# Antibody swaps against a Dyadobacter single-stranded DNA-binding protein

The target is a plasmid-derived single-stranded DNA-binding protein from Dyadobacter.

Target sequence: MQNLTIIGNLGDDAKQVDLKDWKPFLAFSVACTRKNKAGESLTQWYNCRTSNLALLEHLTKGKKLHISGRPDFSTFTDKDGEAKVSVNISVDRIDLI

Starting antibody Fv, numbered sequentially along each chain: VH: EVQLVQSGAEVKKPGESLKISCKGSGYTFTDYEMHWVRQAPGQRLEWMGSIDTKKGTTAYNQKFKDRFVFSLDTSVSTAYLQISSLKAEDTAVYYCARDYRNTLAYWGQGTTVTVSS VL: DIQMTQSPSSVSASVGDRVTITCSASQGLWDLLNWYQQKPGKAPKLLIYHVKYLQSGVPSRFSGSGSGTDFTLTISSLQPEDFATYYCQYYWLSRATFGGGTKLEIK

Structure prediction before any mutation:
Amino acid sequence: MQNLTIIGNLGDDAKQVDLKDWKPFLAFSVACTRKNKAGESLTQWYNCRTSNLALLEHLTKGKKLHISGRPDFSTFTDKDGEAKVSVNISVDRIDLI
Amino acid sequence: EVQLVQSGAEVKKPGESLKISCKGSGYTFTDYEMHWVRQAPGQRLEWMGSIDTKKGTTAYNQKFKDRFVFSLDTSVSTAYLQISSLKAEDTAVYYCARDYRNTLAYWGQGTTVTVSS
Amino acid sequence: DIQMTQSPSSVSASVGDRVTITCSASQGLWDLLNWYQQKPGKAPKLLIYHVKYLQSGVPSRFSGSGSGTDFTLTISSLQPEDFATYYCQYYWLSRATFGGGTKLEIK
């Protein structure tokens, strides 16, 4: 079992996703921002989903969230040839702060 | 039946502006988001962005965040793409497309824009 | 932002051939990958949605498969009307990123 806990801000309003043969879920992206030693802002994005559709009208752009869930990591190469990591979270718990 | 009808072809000079319309019919306009897609002559499709027709919230492809503005007039079920400070490289066909369940199932006929000096 | 890499960029084939087109997403989340067919001078037409489901009116010689980051469109026996450009597209959070396209030409 793997668990990842983050605190961050919604990038945009959550959207309902309706895949054929799947139960509907809400999808949203969360930004966690920190500063490095040089004072530069570094932002890590997390792609989240929740089966709790009742949250749709509450998960609005800019909201601060405490999230825990099961992570999935994948790697890709961006347009500049740099290795990057995509972090996906199947949300188990979500609290609006 | 769902239809998206776009305004007619435009011939413009560099530095001018234009506004393309996309009128939706056969459905409730504010229930679905509208997308804009560009295709330069002989080139691939480029997703430009989308607009939530109920809230007016936009999402732009980073490439098109400057000079390109999406807007709406929900009273006439119409989405707009405004392009300012036109350049020769803006020569393309511009499509509107409506979503359906995370697809772009419905497309306008396209608006051909030619920018030449 | 999600990037789509589509290959090959073009393919020459004969009627009756089996043709395979691939598409790779920069991030693998869900089965929100669609395929479109575009003929010259026409708007794109939705062909396959959510990886593997045929849009109404699409012949059964078309099929889609894949998961995660890697997806495939297959035409099992190419017909004359299938010569077109094909695009994959990932639809996520009101963003609809297209692949670079694959031009399918008659040999």

Every structure and outcome here is a computer prediction, and none has been confirmed by experiment.

## Light-chain S94W

Light-chain S94, in CDR-L3, only grazes target K15. What happens when the starting design takes a tryptophan here?

Prediction: The design ranks better and becomes the template, the best design so far and the base for further swaps. W94 lies against target D13 and K15 and hydrogen-bonds to the D13 backbone. Light-chain W92 also reaches target N47, while heavy-chain D52 loses its salt bridge to K15. The broad indole ring probably covers enough new surface to outweigh that loss.

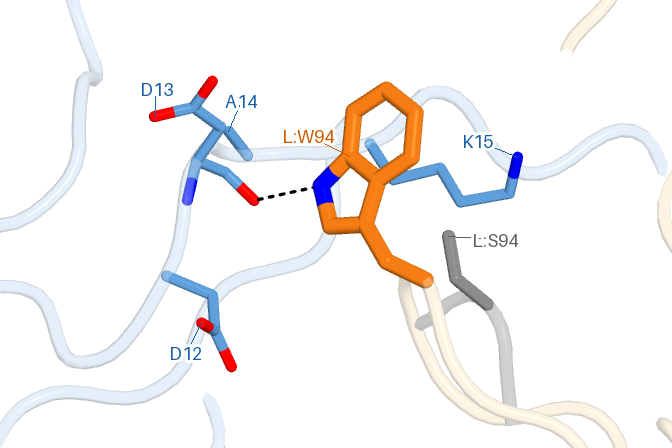
Light-chain S94W beside target D13 and K15, with the old side chain in gray, the new one in orange and target residues in blue. Only one of the repeated predictions is pictured each time, with dashes for its possible hydrogen bonds; the text follows the consensus of the predictions, so the two can differ.

## Light-chain Y53R/W92H/W94E

Light-chain Y53, in CDR-L2, rests on target K20 and hydrogen-bonds to D21. In CDR-L3, W92 touches target A27 and N47, and W94 covers D13 and K15. How does the design fare with arginine, histidine and glutamate in their places?

Prediction: It ranks far worse, and the template stands. No reliable binding pose emerges, so the new contacts are unknown. Losing three large aromatic surfaces may be the problem, and E94 could put a negative charge near target D13, but the effects cannot be separated.

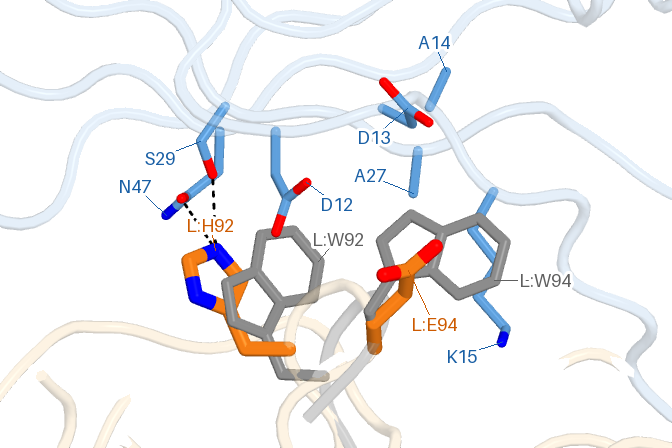
Light-chain W92H and W94E, with target residues including D13, K15, A27 and N47.

## Light-chain Y53E

The ring of light-chain Y53 meets target K20, and the residue hydrogen-bonds to D21. What does glutamate do here as the only swap?

Prediction: The result is inferior by the score and is dropped. Its placement on the target is uncertain. Although glutamate might pair with K20, it offers no flat face for the lysine's hydrocarbon stretch and could be repelled by D21.

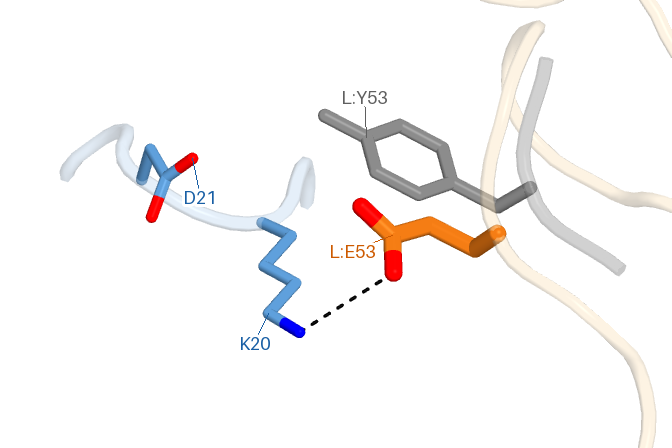
Light-chain Y53E near target K20 and D21.

## Light-chain D31L

Light-chain D31, in CDR-L1, makes only glancing contact with target L19. What comes of exchanging its charge for a hydrophobic leucine?

Prediction: The ranking is essentially unchanged, so the template keeps D31. L31 does settle against L19, a chemically sensible pairing, but that contact alone appears to add little.

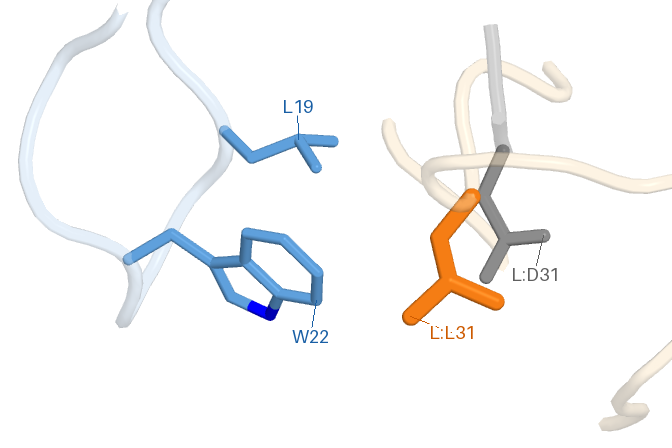
Light-chain D31L near target L19 and W22.

## Light-chain L29M/Y53K

Light-chain L29, in CDR-L1, leans on target N47 and N88, while Y53 engages K20 and D21. What if they become methionine and lysine?

Prediction: The pair is computed to be unfavorable and is not kept. The modelled complex is too uncertain to show new contacts. Lysine removes the ring at position 53 and may bring a like charge close to target K20, though the more flexible methionine could also contribute.

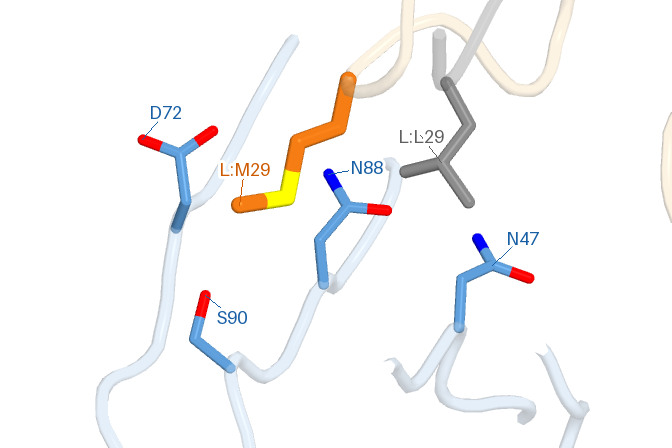
Light-chain L29M, with target N47, D72, N88 and S90.

## Light-chain Q27R/L32F

In CDR-L1, light-chain Q27 lies against target F76 and hydrogen-bonds to S86, and L32 touches V17 and L19. How do the larger arginine and phenylalanine compare?

Prediction: This design ranks worse, leaving the template as it is. It has no dependable pose. Phenylalanine may crowd V17 and L19, or arginine may fit poorly where glutamine sat, and either could account for the decline.

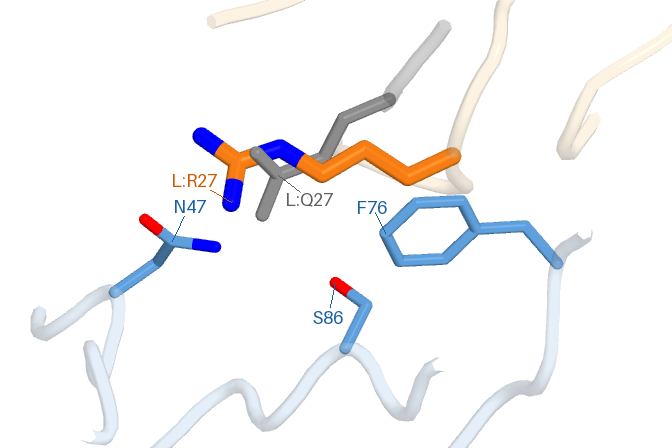
Light-chain Q27R, with target N47, F76 and S86.

## Light-chain D31P/Y53W

Light-chain D31 just brushes target L19, and Y53 contacts K20 and D21. What follows from proline at the first site and tryptophan at the second?

Prediction: The design is superior by the score, and both swaps enter the template. P31 nestles against target L19 and W22. W53 spreads across K20 and D21 without the former hydrogen bond, and light-chain L29 loses touch with target N88. Proline often stacks well on tryptophan and may stiffen CDR-L1, while W53 preserves an aromatic face for K20. How the gain divides between them is unknown.

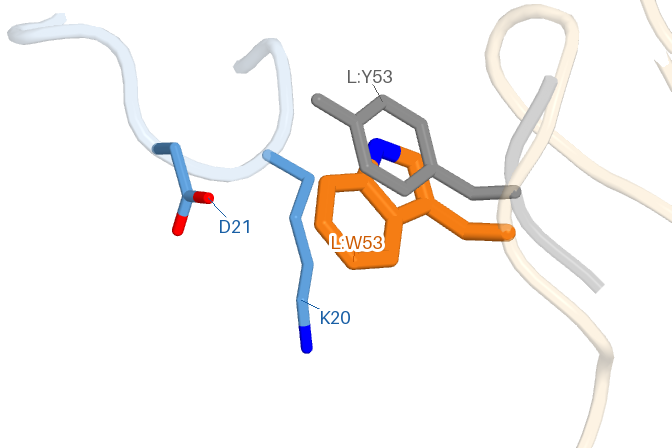
Light-chain Y53W near target K20 and D21.

## Light-chain P31I

Light-chain P31 touches both L19 and W22 in a target loop. How does isoleucine, another nonpolar residue, perform there?

Prediction: It ranks worse, so proline stays. I31 keeps the L19 contact but misses W22, and new hydrogen bonds to target K15 from light-chain Y91 and the L93 backbone do not compensate. Leucine also reached only L19, which suggests that proline's shape or rigidity matters more than hydrophobicity alone.

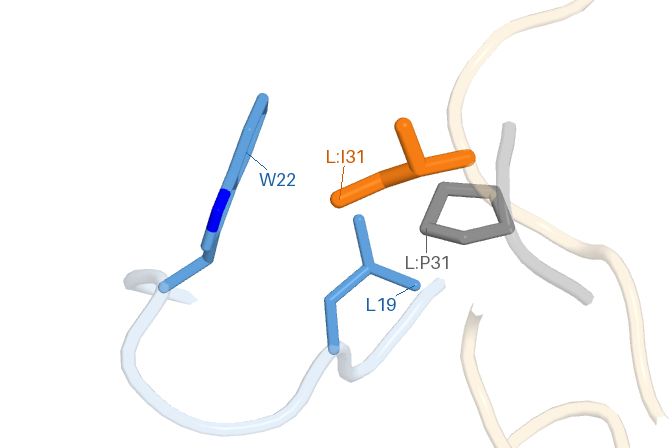
Light-chain P31I near target L19 and W22.

## Light-chain W30I/L93D

Light-chain W30, in CDR-L1, contacts target W22, F25, A27 and R49. Light-chain L93, in CDR-L3, sits against target A27 and F28. What is the effect of isoleucine and aspartate at these sites?

Prediction: The combination is computed to be strongly unfavorable and is discarded. No trustworthy pose is found. Isoleucine probably cannot cover the patch a ring spans, and aspartate would place a charge against nonpolar residues, but neither swap is tested alone.

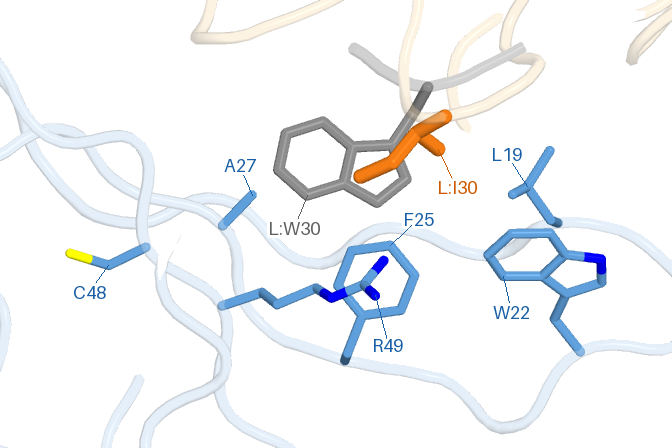
Light-chain W30I, with target residues including W22, F25, A27 and R49.

## Heavy-chain D99G

Heavy-chain D99, in CDR-H3, has only a marginal contact with target K15. What happens when glycine removes its side chain?

Prediction: The design ranks worse, and D99 is retained. G99 makes no consistent contact. Heavy-chain N102 loses its hydrogen bond to the target D18 backbone, light-chain P31 leaves target W22, and light-chain L32 leaves target V17. In exchange, light-chain W92 reaches V17 and the L93 backbone hydrogen-bonds to K15. Such scattered changes suggest that D99 helps hold the loops in shape, and its charge may also suit K15.

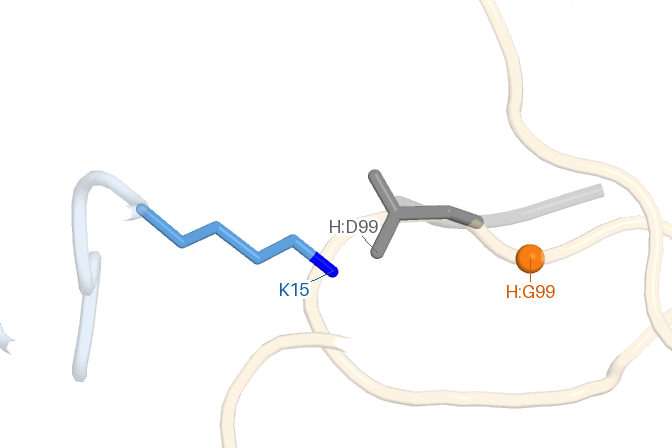
Heavy-chain D99G near target K15.

## Heavy-chain E33R with light-chain Y49F

Heavy-chain E33, in CDR-H1, forms a salt bridge with target K15. Light-chain Y49, a framework residue, lies along target K20. Where does E33R/Y49F land?

Prediction: It is inferior by the score, and neither swap is adopted. R33 finds no stable partner on the target, whereas F49 still meets K20. Light-chain W30 and W94 pick up target V17 and A14, respectively. Reversing the charge beside K15 is the likelier cause, although the missing tyrosine hydroxyl cannot be ruled out.

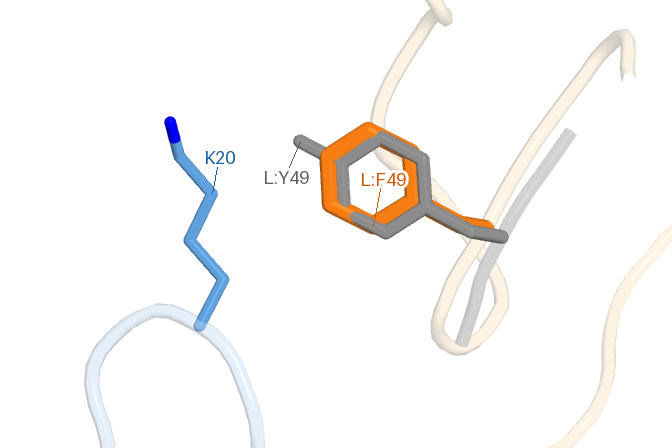
Light-chain Y49F near target K20.

## Light-chain W30Y

Light-chain W30 spans target W22, F25, A27 and R49. How does the smaller ring of tyrosine compare?

Prediction: Tyrosine ranks better and joins the template. Y30 keeps W22, F25 and R49 while giving up A27. The contacts alone do not explain the gain. Perhaps the slimmer ring sits more comfortably among the target's aromatics, with a hydroxyl that suits R49.

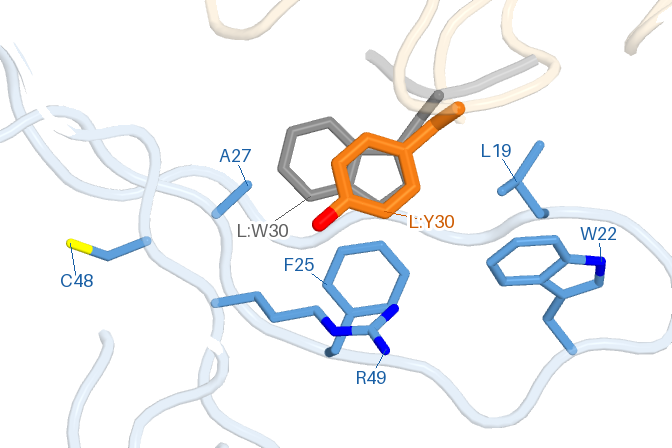
Light-chain W30Y, with target residues including W22, F25, A27 and R49.

## Light-chain P31G/L32I/L93Y

Light-chain P31 contacts target L19 and W22, L32 contacts V17 and L19, and L93 contacts K15 and A27. What do glycine, isoleucine and tyrosine do together?

Prediction: The design ranks far worse and is set aside, with a pose too doubtful to interpret. Glycine would remove proline's ring and loosen CDR-L1, and tyrosine may be too bulky at position 93. No single swap can be assigned the loss.

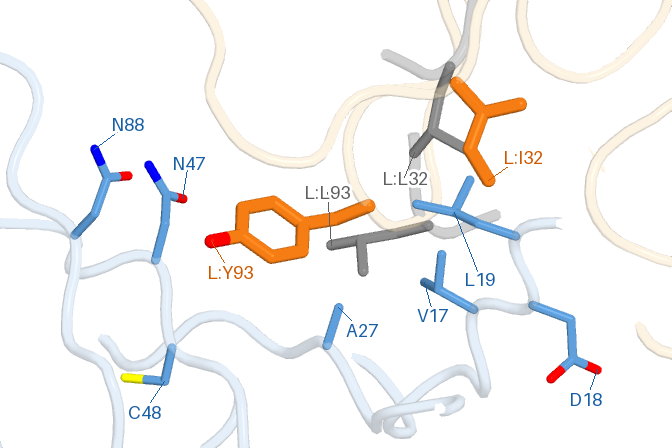
Light-chain L32I and L93Y, with target residues including V17, L19, A27 and N47.

## Light-chain G28K/L32T/W94S

Light-chain G28, in CDR-L1, has no regular contact with the target. L32 touches target V17 and L19, and W94 covers D13 and K15 while hydrogen-bonding to the D13 backbone. What results from lysine, threonine and a return to serine?

Prediction: The set is computed to be favorable and becomes the template. K28 grazes target D72, T32 keeps only L19, and S94 lightly touches K15. Light-chain W92 gains target V17 and F25. Heavy-chain D52 recovers its salt bridge to K15 and no longer sits close to the like-charged target D13. Heavy-chain E33, however, loses its bridge to K15, and N102 loses a hydrogen bond to the target Q16 backbone.

The smaller side chains may let W92 and D52 settle into better positions. Since tryptophan earlier outranked serine at position 94, either its value depends on its neighbors or the other swaps cover its loss.

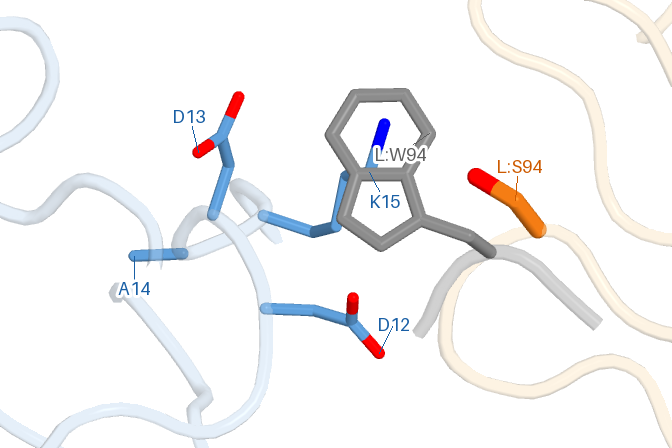
Light-chain W94S, with target D12, D13, A14 and K15.

## Heavy-chain N102S with light-chain W53F

Heavy-chain N102, in CDR-H3, hydrogen-bonds to the backbone of target D18, and light-chain W53 lies across target K20 and D21. How does N102S/W53F fare?

Prediction: It ranks better, and both swaps are carried forward. S102 only skims target V17, F53 keeps K20 alone, and heavy-chain R101 loses contact with target D18. These losses do not explain the improvement, and neither swap is isolated. The result does fit the idea that position 53 mainly needs a ring against K20.

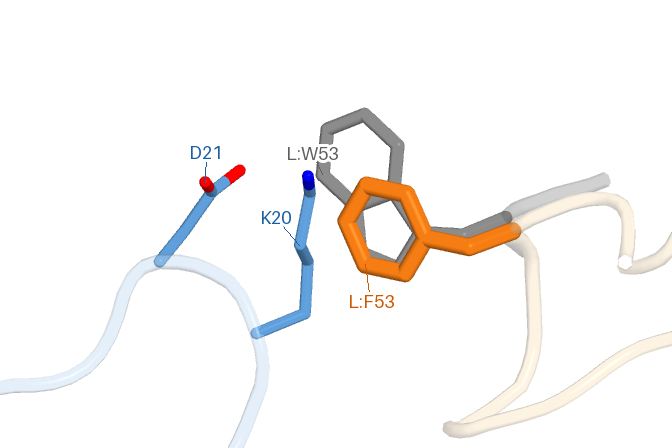
Light-chain W53F near target K20 and D21.

## The resulting antibody

Best design overall: VH: EVQLVQSGAEVKKPGESLKISCKGSGYTFTDYEMHWVRQAPGQRLEWMGSIDTKKGTTAYNQKFKDRFVFSLDTSVSTAYLQISSLKAEDTAVYYCARDYRSTLAYWGQGTTVTVSS VL: DIQMTQSPSSVSASVGDRVTITCSASQKLYPTLNWYQQKPGKAPKLLIYHVKFLQSGVPSRFSGSGSGTDFTLTISSLQPEDFATYYCQYYWLSRATFGGGTKLEIK

This design ranks far better than the start, and its interface is predicted with confidence. It carries heavy-chain N102S and light-chain G28K/W30Y/D31P/L32T/Y53F, with the original serine at light-chain position 94.

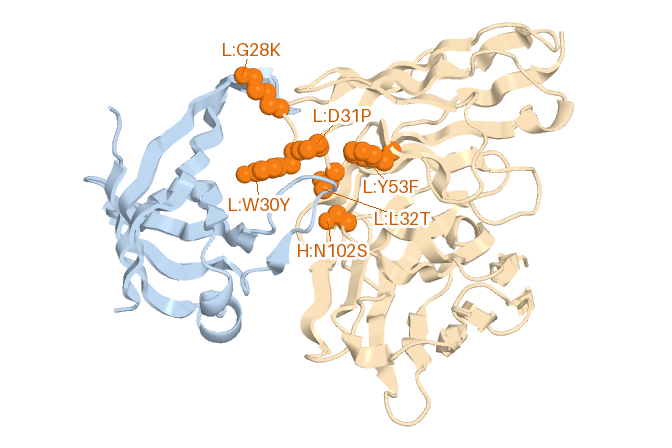
The whole final complex, with the target in pale blue, the antibody in pale orange and side chains that differ from the start as orange spheres.

## What does this target want from a binder?

The predictions favor aromatic and compact side chains over the target's nonpolar patch. Light-chain Y30 meets target W22 and F25 and hydrogen-bonds to R49 in the final model, while W92 covers the strand residues V17, F25 and A27. Light-chain P31 fits against target L19 and W22, with the small T32 beside L19. Light-chain L93 rests on target K15 and A27, and Q27 on target F76.

Around target K20, the predictions favor rings. Light-chain Y49 and F53 lie against it, and H50 hydrogen-bonds to its backbone while touching L19.

The charged edge is best served, in these models, by opposite charges. Heavy-chain E33 and D52 both form salt bridges with target K15 in the final complex, light-chain S94 adds a hydrogen bond to it, and heavy-chain K55 pairs with target D13.

The predictions argue against a charged residue at light-chain position 53, isoleucine in place of light-chain P31, and glycine in place of heavy-chain D99. With less certainty, because the swaps came in groups, they also disfavor removing the large rings at light-chain positions 30 and 92, putting charge or bulk at 93, enlarging 32, and reversing the charge of heavy-chain E33.